Client: An arginine on a strand of my target, a STAS domain-containing protein from Cyanophyceae, sits among several side chains of a nanobody I have as a binder design. What does this site need?

Target sequence: MNILLRPQRNLDIKGASLLQQKILNLMPIPEHSVWVIDLIEVNTIDHFGLTALVAIRKVARQHQCRLFLLNMKPSVRSMLEITELDLEFDEIDSLEYAFDAKIHLVLC

Starting nanobody: QVQLQESGGGLVQPGGSLRLSCAASGSTSSINSMGWYRQPPGKQREWVATIFSNGYLIYADSVKGRFAISRDNAKNTVYLQMNDLKPEDTAVYYCNADTPDRRSWGQGTQVTVSS

Backbone model:
Amino acid sequence: MNILLRPQRNLDIKGASLLQQKILNLMPIPEHSVWVIDLIEVNTIDHFGLTALVAIRKVARQHQCRLFLLNMKPSVRSMLEITELDLEFDEIDSLEYAFDAKIHLVLC
Amino acid sequence: QVQLQESGGGLVQPGGSLRLSCAASGSTSSINSMGWYRQPPGKQREWVATIFSNGYLIYADSVKGRFAISRDNAKNTVYLQMNDLKPEDTAVYYCNADTPDRRSWGQGTQVTVSS
Repeated sequence: MNILLRPQRNLDIKGASLLQQKILNLMPIPEHSVWVIDLIEVNTIDHFGLTALVAIRKVARQHQCRLFLLNMKPSVRSMLEITELDLEFDEIDSLEYAFDAKIHLVLC
Repeated sequence: QVQLQESGGGLVQPGGSLRLSCAASGSTSSINSMGWYRQPPGKQREWVATIFSNGYLIYADSVKGRFAISRDNAKNTVYLQMNDLKPEDTAVYYCNADTPDRRSWGQGTQVTVSS
């Protein structure tokens, strides 16, 4: 099962908390699933958002899942670069070639 | 704790082929995936392909159908077969290996596609 998580707000303390809570409510997710965080609605990310992404990546890897980021805006990309996290996350260009299976959209 | 050693880069003409290799050593039992990234001149490093421990494969759209990732579990080695190479494939290619807490990188191997 592959999932797409689309946060509906910036990844500050509240946005980060909502994203993490949604993931916890979806568990257990099948091993070897692909997780995508669609950042199309995210204009800014702070320390709470960055910490949440790192924690989510760790949980995904613990379940043999792979985390991808999608639709990252320049402001968010710059924050990842400044904090040296840009090489720790995988970004994909679109959903259509990253998956062989159906993806389940989850709004956060 | 995971060390990666890449090889197989070089100069090739458009339409040509290369095969990259990445040998993993150290604490390899916790690796959940291995993959390839590339950094074109003047651009940021971009994802190319991933192979999961269960053999599942995924590719970036720009290389799908031309590149093939594979693994030899006995050798802890991942390969990238690159066919129908184009000038835009010119980049430093990096191997990576993921564990739950850490991503390890190789030193990179240069691929140049030029007339």

Consultant: That arginine is the target's R66, counting sequentially along each chain rather than by an antibody scheme. It meets the binder's S33, T50 and F52, with target D90 and F68 nearby. All structures and binding effects here are computed, and none is measured. Each trial is compared with the current lead, initially your starting sequence.

Client: What does R102A do in the binder's CDR3?

Consultant: Predicted binding is essentially unchanged, so the replacement is not kept. Arginine and alanine both merely graze target R61, which suggests the long, charged side chain contributes little here.

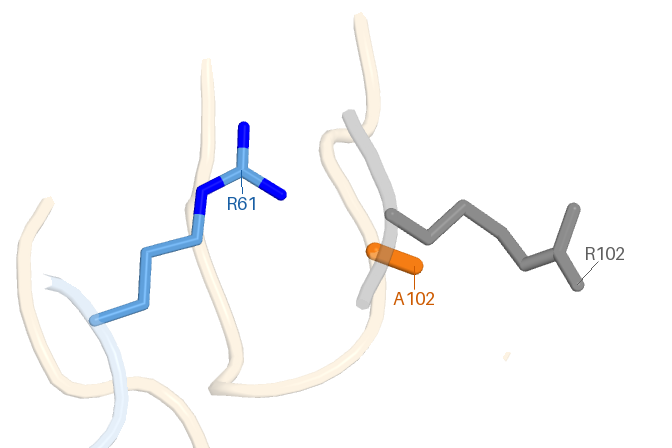
Close-up of R102A near target R61, with the old side chain gray, the new one orange and target residues blue. These views use one predicted model apiece and draw its polar contacts as dashes; the text counts only contacts that most of the models share.

Client: And its neighbor, with R103W?

Consultant: It ranks far lower. Binder R103 forms a salt bridge with target D90 and a hydrogen bond to the backbone of target L87, despite lying near the like charges of target R61 and R66. Tryptophan gives no reliable pose, plausibly because its bulky, neutral ring cannot supply that charge pairing.

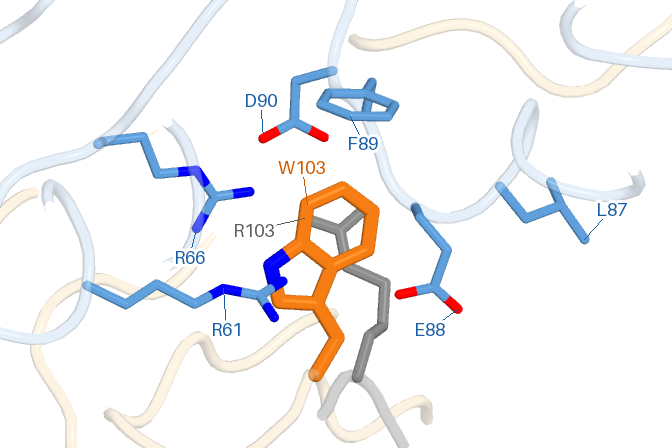
Close-up of R103W with target residues including R61, R66, L87 and D90.

Client: How about Y59F in CDR2?

Consultant: It ranks about level, and tyrosine stays. The tyrosine brushes target Y97 and the phenylalanine brushes target A98, so the hydroxyl seems to have no important job at the interface.

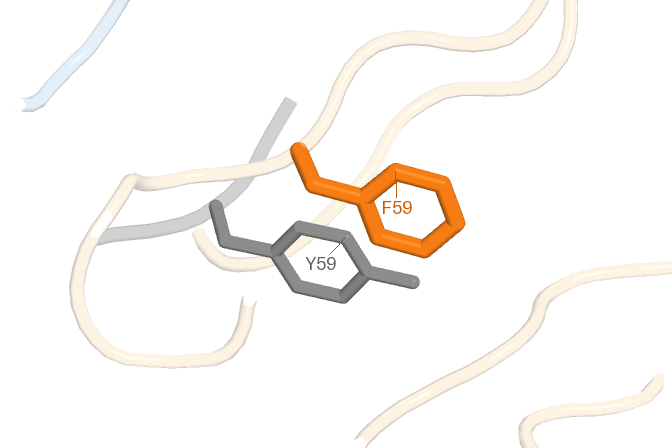
Close-up of Y59F, with no target residue near enough to be drawn.

Client: What happens with D98F in CDR3?

Consultant: Predicted binding is sharply reduced. Binder D98 lies against target R61 and forms a salt bridge with it, whereas the phenylalanine variant cannot be placed with confidence. A large hydrophobic ring probably suits this charged spot poorly, though lost charge and added bulk cannot be separated.

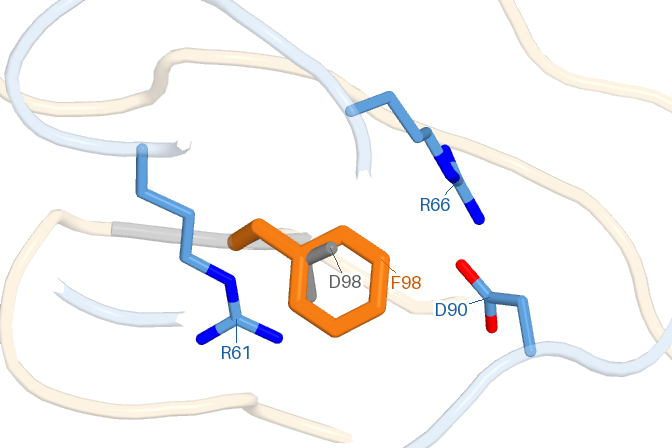
Close-up of D98F, laid onto the earlier design's pose, with target R61, R66 and D90.

Client: Back at binder position 103, what of R103N?

Consultant: This is predicted to bind far worse, and its pose is uncertain. Asparagine can make hydrogen bonds, but it is short and neutral, so it presumably cannot replace arginine's link to target D90.

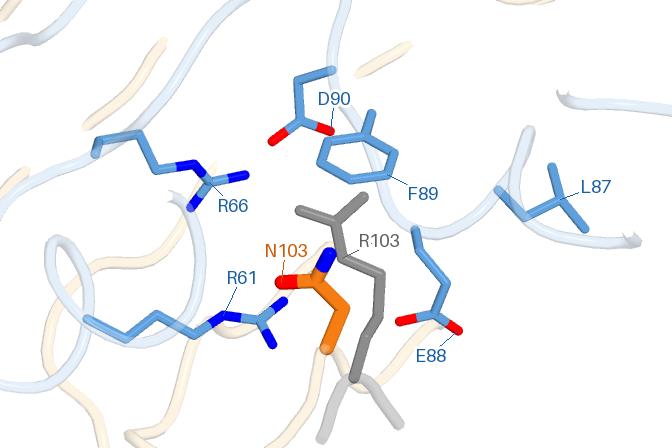
Close-up of R103N with target residues including R66, L87 and D90.

Client: What about T99D in CDR3?

Consultant: The ranking hardly moves, and threonine remains. Both residues hydrogen-bond to target R61 through their own backbone, which may be why the side chain matters so little.

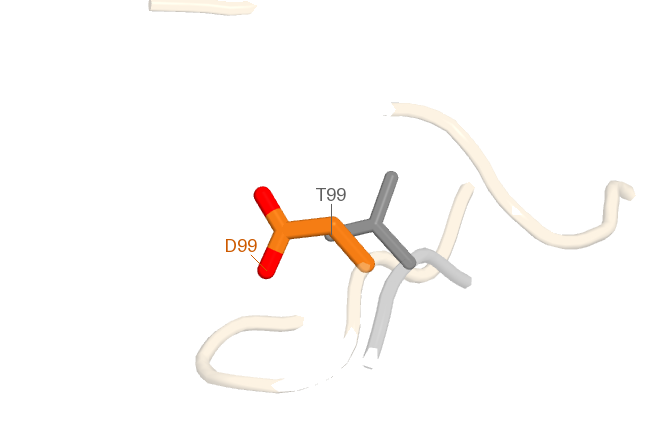
Close-up of T99D, with no target residue within drawing range.

Client: How does Y59M compare?

Consultant: Predicted binding is again about unchanged, and the current lead stands. Methionine only skims target Y97 and A98, much as tyrosine skims Y97. Elsewhere, the binder gains contacts with target N2, V34 and Q64 while CDR3 loses some with target R61 and Q62, apparently an even trade.

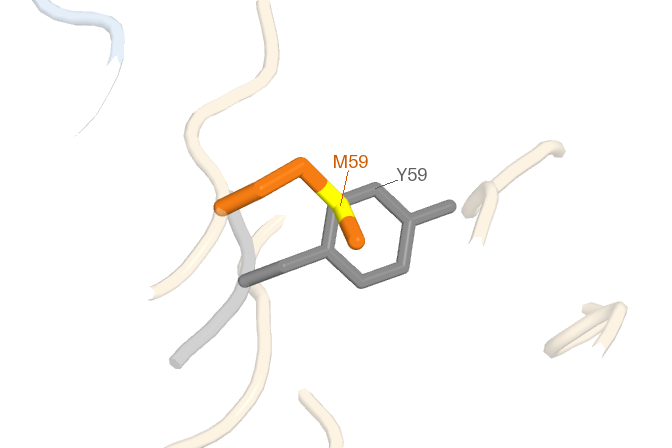
Close-up of Y59M, with no target residue close enough to appear.

Client: And T50D in CDR2?

Consultant: It is predicted to diminish binding. Binder T50 rests against target R66 and hydrogen-bonds to it. Aspartate might seem a natural partner for arginine, yet no dependable pose emerges. Perhaps burying a carboxylate near target F68 costs more than the pairing returns.

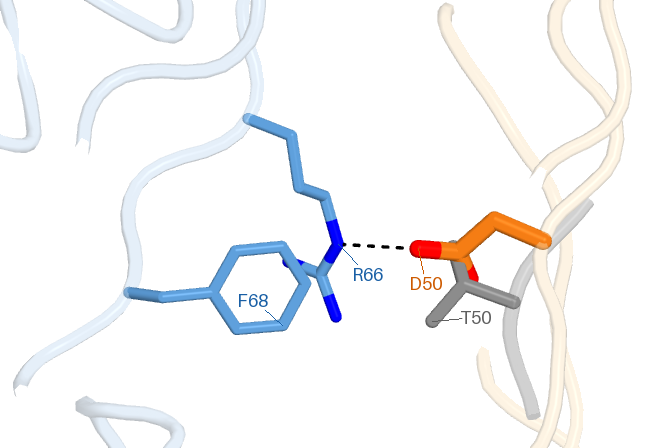
Close-up of T50D with target R66 and F68.

Client: What if R103D reverses the charge at 103?

Consultant: It ranks lower, with no trustworthy pose. An acid could in principle complement target R61 and R66, but it gives up the salt bridge and would probably face the negative charge of target D90.

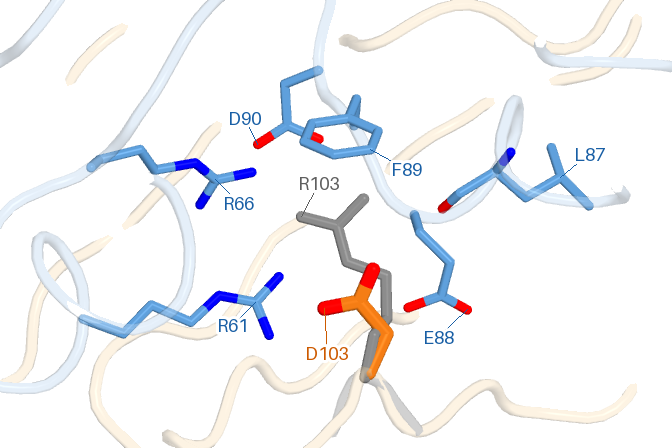
Close-up of R103D, laid onto the earlier design's pose, with target residues including R61, R66 and D90.

Client: How does P100E fare in CDR3?

Consultant: It is predicted to bind about equally well and is not adopted. Proline lies against target Q62. Glutamate keeps that contact, adds a hydrogen bond to it and reaches target K58. Such polar contacts may only repay the cost of shedding water.

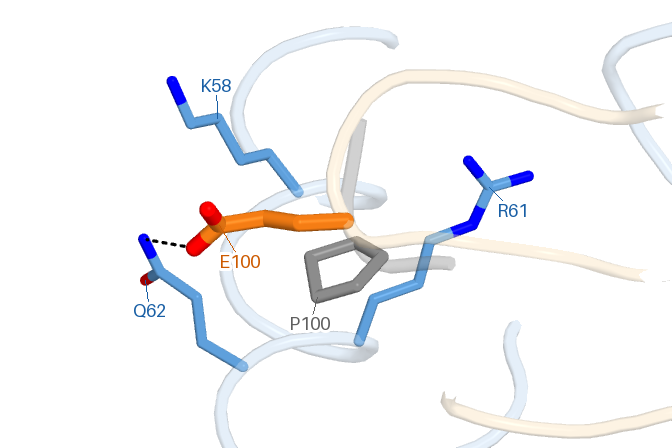
Close-up of P100E with target K58, R61 and Q62.

Client: What does N32R do in CDR1?

Consultant: Predicted binding is reduced. Binder N32 makes only glancing contact with target R61, Q64 and C65, and the arginine variant has no well-defined pose. A longer side chain may fit badly here, and its positive charge would lie near target R61.

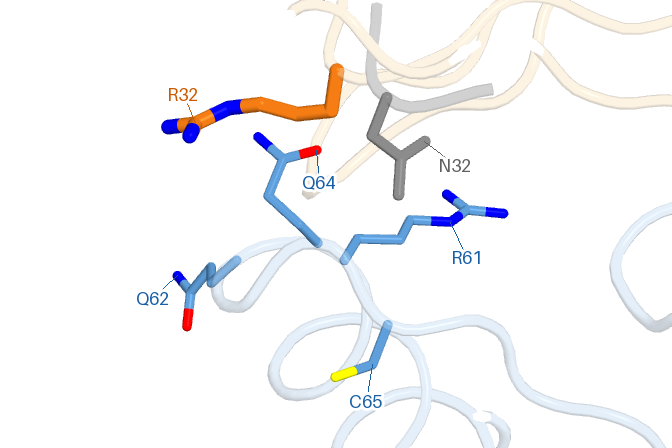
Close-up of N32R with target R61, Q62, Q64 and C65.

Client: And R103K?

Consultant: It ranks far lower, again without a credible pose. Lysine keeps the positive charge, so charge alone appears insufficient. Arginine's flat guanidinium group can donate hydrogen bonds in several directions, which likely lets it engage target D90 and the L87 backbone together.

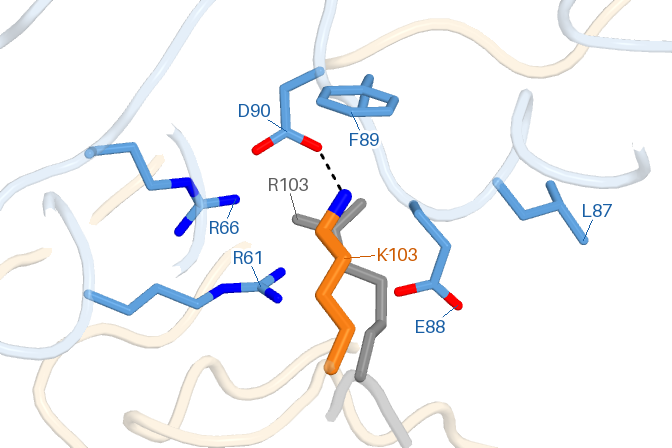
Close-up of R103K with target residues including R66, L87 and D90.

Client: What comes of M34V in CDR1?

Consultant: Predicted binding is improved, and this becomes the current lead. Methionine has no consistent target contact and valine only grazes target R66, so the effect looks indirect. Binder S33 gains a backbone hydrogen bond and packing with R66, and binder N32 settles against target Q64. Meanwhile, binder T50 loses its hydrogen bond to R66, D98 its salt bridge to target R61, and P100 its packing on target Q62. The smaller, branched valine may reposition CDR1.

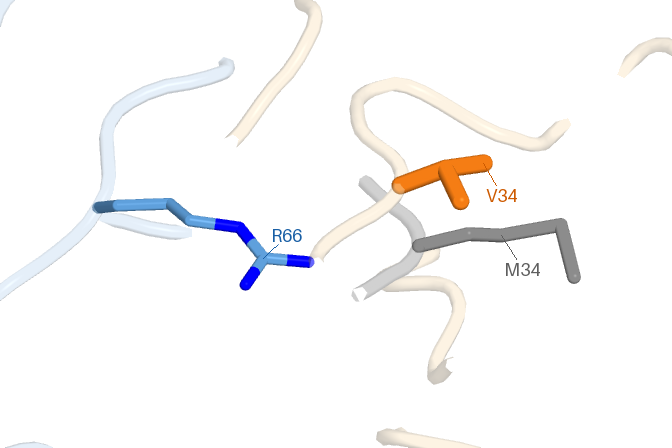
Close-up of M34V with target R66.

Client: With valine in place, what about R103E?

Consultant: It is predicted to bind far worse. In the current lead, binder R103 still pairs with target D90, while the glutamate variant's position is unresolved. Like the other replacements here, it lacks the guanidinium group, and it probably repels D90 too.

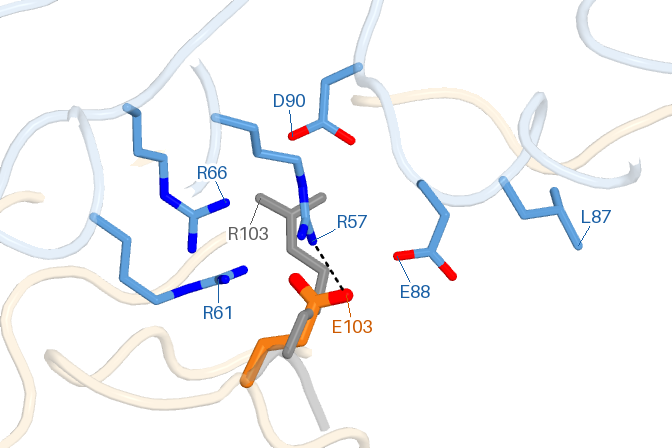
Close-up of R103E with target residues including R66, E88 and D90.

Client: How does Y56F in CDR2 turn out?

Consultant: It ranks lower. Tyrosine lightly touches target N2, H32 and A101, and phenylalanine retains only the touch on H32. Such faint contacts explain little, but the result hints that a polar tip is useful here.

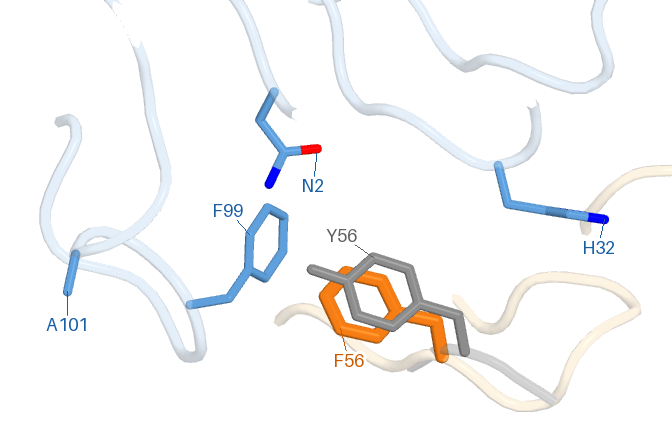
Close-up of Y56F with target N2, H32, F99 and A101.

Client: And N32Q in CDR1?

Consultant: This replacement is predicted to diminish binding. Like asparagine in the current lead, glutamine hydrogen-bonds to the backbone of target R61 and lies against target Q64. Binder D98 regains its salt bridge, but binder S33 loses its backbone hydrogen bond to target R66, S53 its hydrogen bond to target H32, and I58 its packing on target V34. The extra length may nudge neighboring loops out of place.

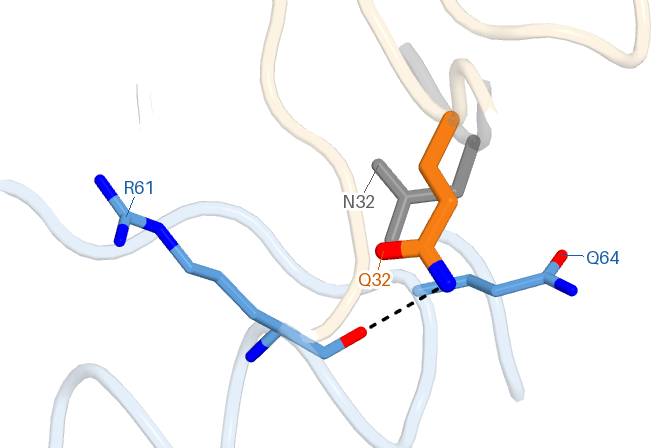
Close-up of N32Q with target R61 and Q64.

Client: What about P100A in CDR3?

Consultant: Predicted binding is effectively unchanged, so proline stays. Both residues only brush target R61 and Q62, with alanine also skimming target K58. The proline ring appears dispensable.

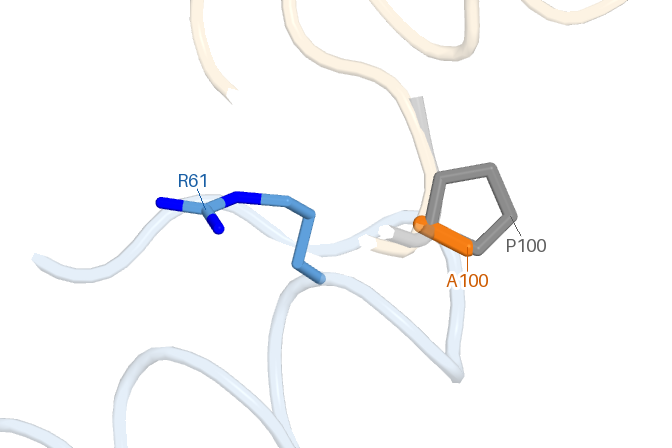
Close-up of P100A with target R61.

Client: What does Y56R do in CDR2?

Consultant: It is predicted to boost binding and becomes the current lead. Where tyrosine made slight contact, arginine hydrogen-bonds to target N2 and the backbone of target H32, and forms a salt bridge with target D100. Its reach and charged tip seem to suit this polar patch, outweighing the loss of binder S33's contacts with target R66 and binder S53's hydrogen bond to target H32.

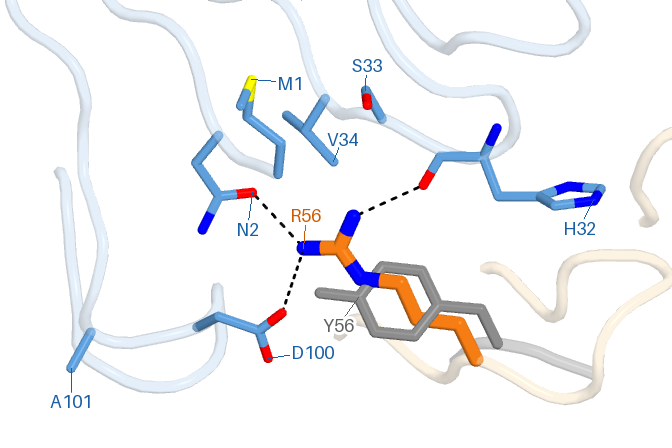
Close-up of Y56R with target residues including N2, H32 and D100.

Client: Which design is best overall?

Consultant: M34V/Y56R ranks far higher than the starting nanobody, though its predicted interface carries only moderate confidence.

Final sequence: QVQLQESGGGLVQPGGSLRLSCAASGSTSSINSVGWYRQPPGKQREWVATIFSNGRLIYADSVKGRFAISRDNAKNTVYLQMNDLKPEDTAVYYCNADTPDRRSWGQGTQVTVSS

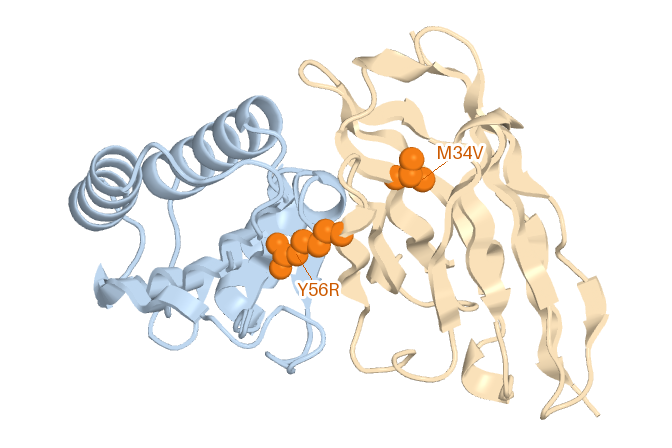
The whole final complex, with the target pale blue, the binder pale orange and the side chains that differ from the start as orange spheres.

Client: So what does this target want from a binder?

Consultant: The predictions favor arginine at binder position 103, paired with target D90, and at 56, reaching target N2, H32 and D100. They favor valine over methionine at 34, probably for loop shape, and the compact, neutral N32 and T50 against target Q64 and R66.

In the final model, binder Y37 hydrogen-bonds to target R66 and D90, and Q44 to target E81. Binder W47 and I58 cover the hydrophobic patch of target F68, I92 and V34, while F52 lies against target H32 and R66. No trial varies these binder residues, so their roles rest on structure alone. Binder positions 59, 99, 100 and 102 tolerate the replacements tried, without predicted gain.

The predictions argue against replacing binder R103, even with lysine, and against longer side chains at 32, aspartate at 50, or phenylalanine at 56 or 98. Above all, they favor charges whose shape and reach fit a particular partner, since an opposite charge nearby is not enough.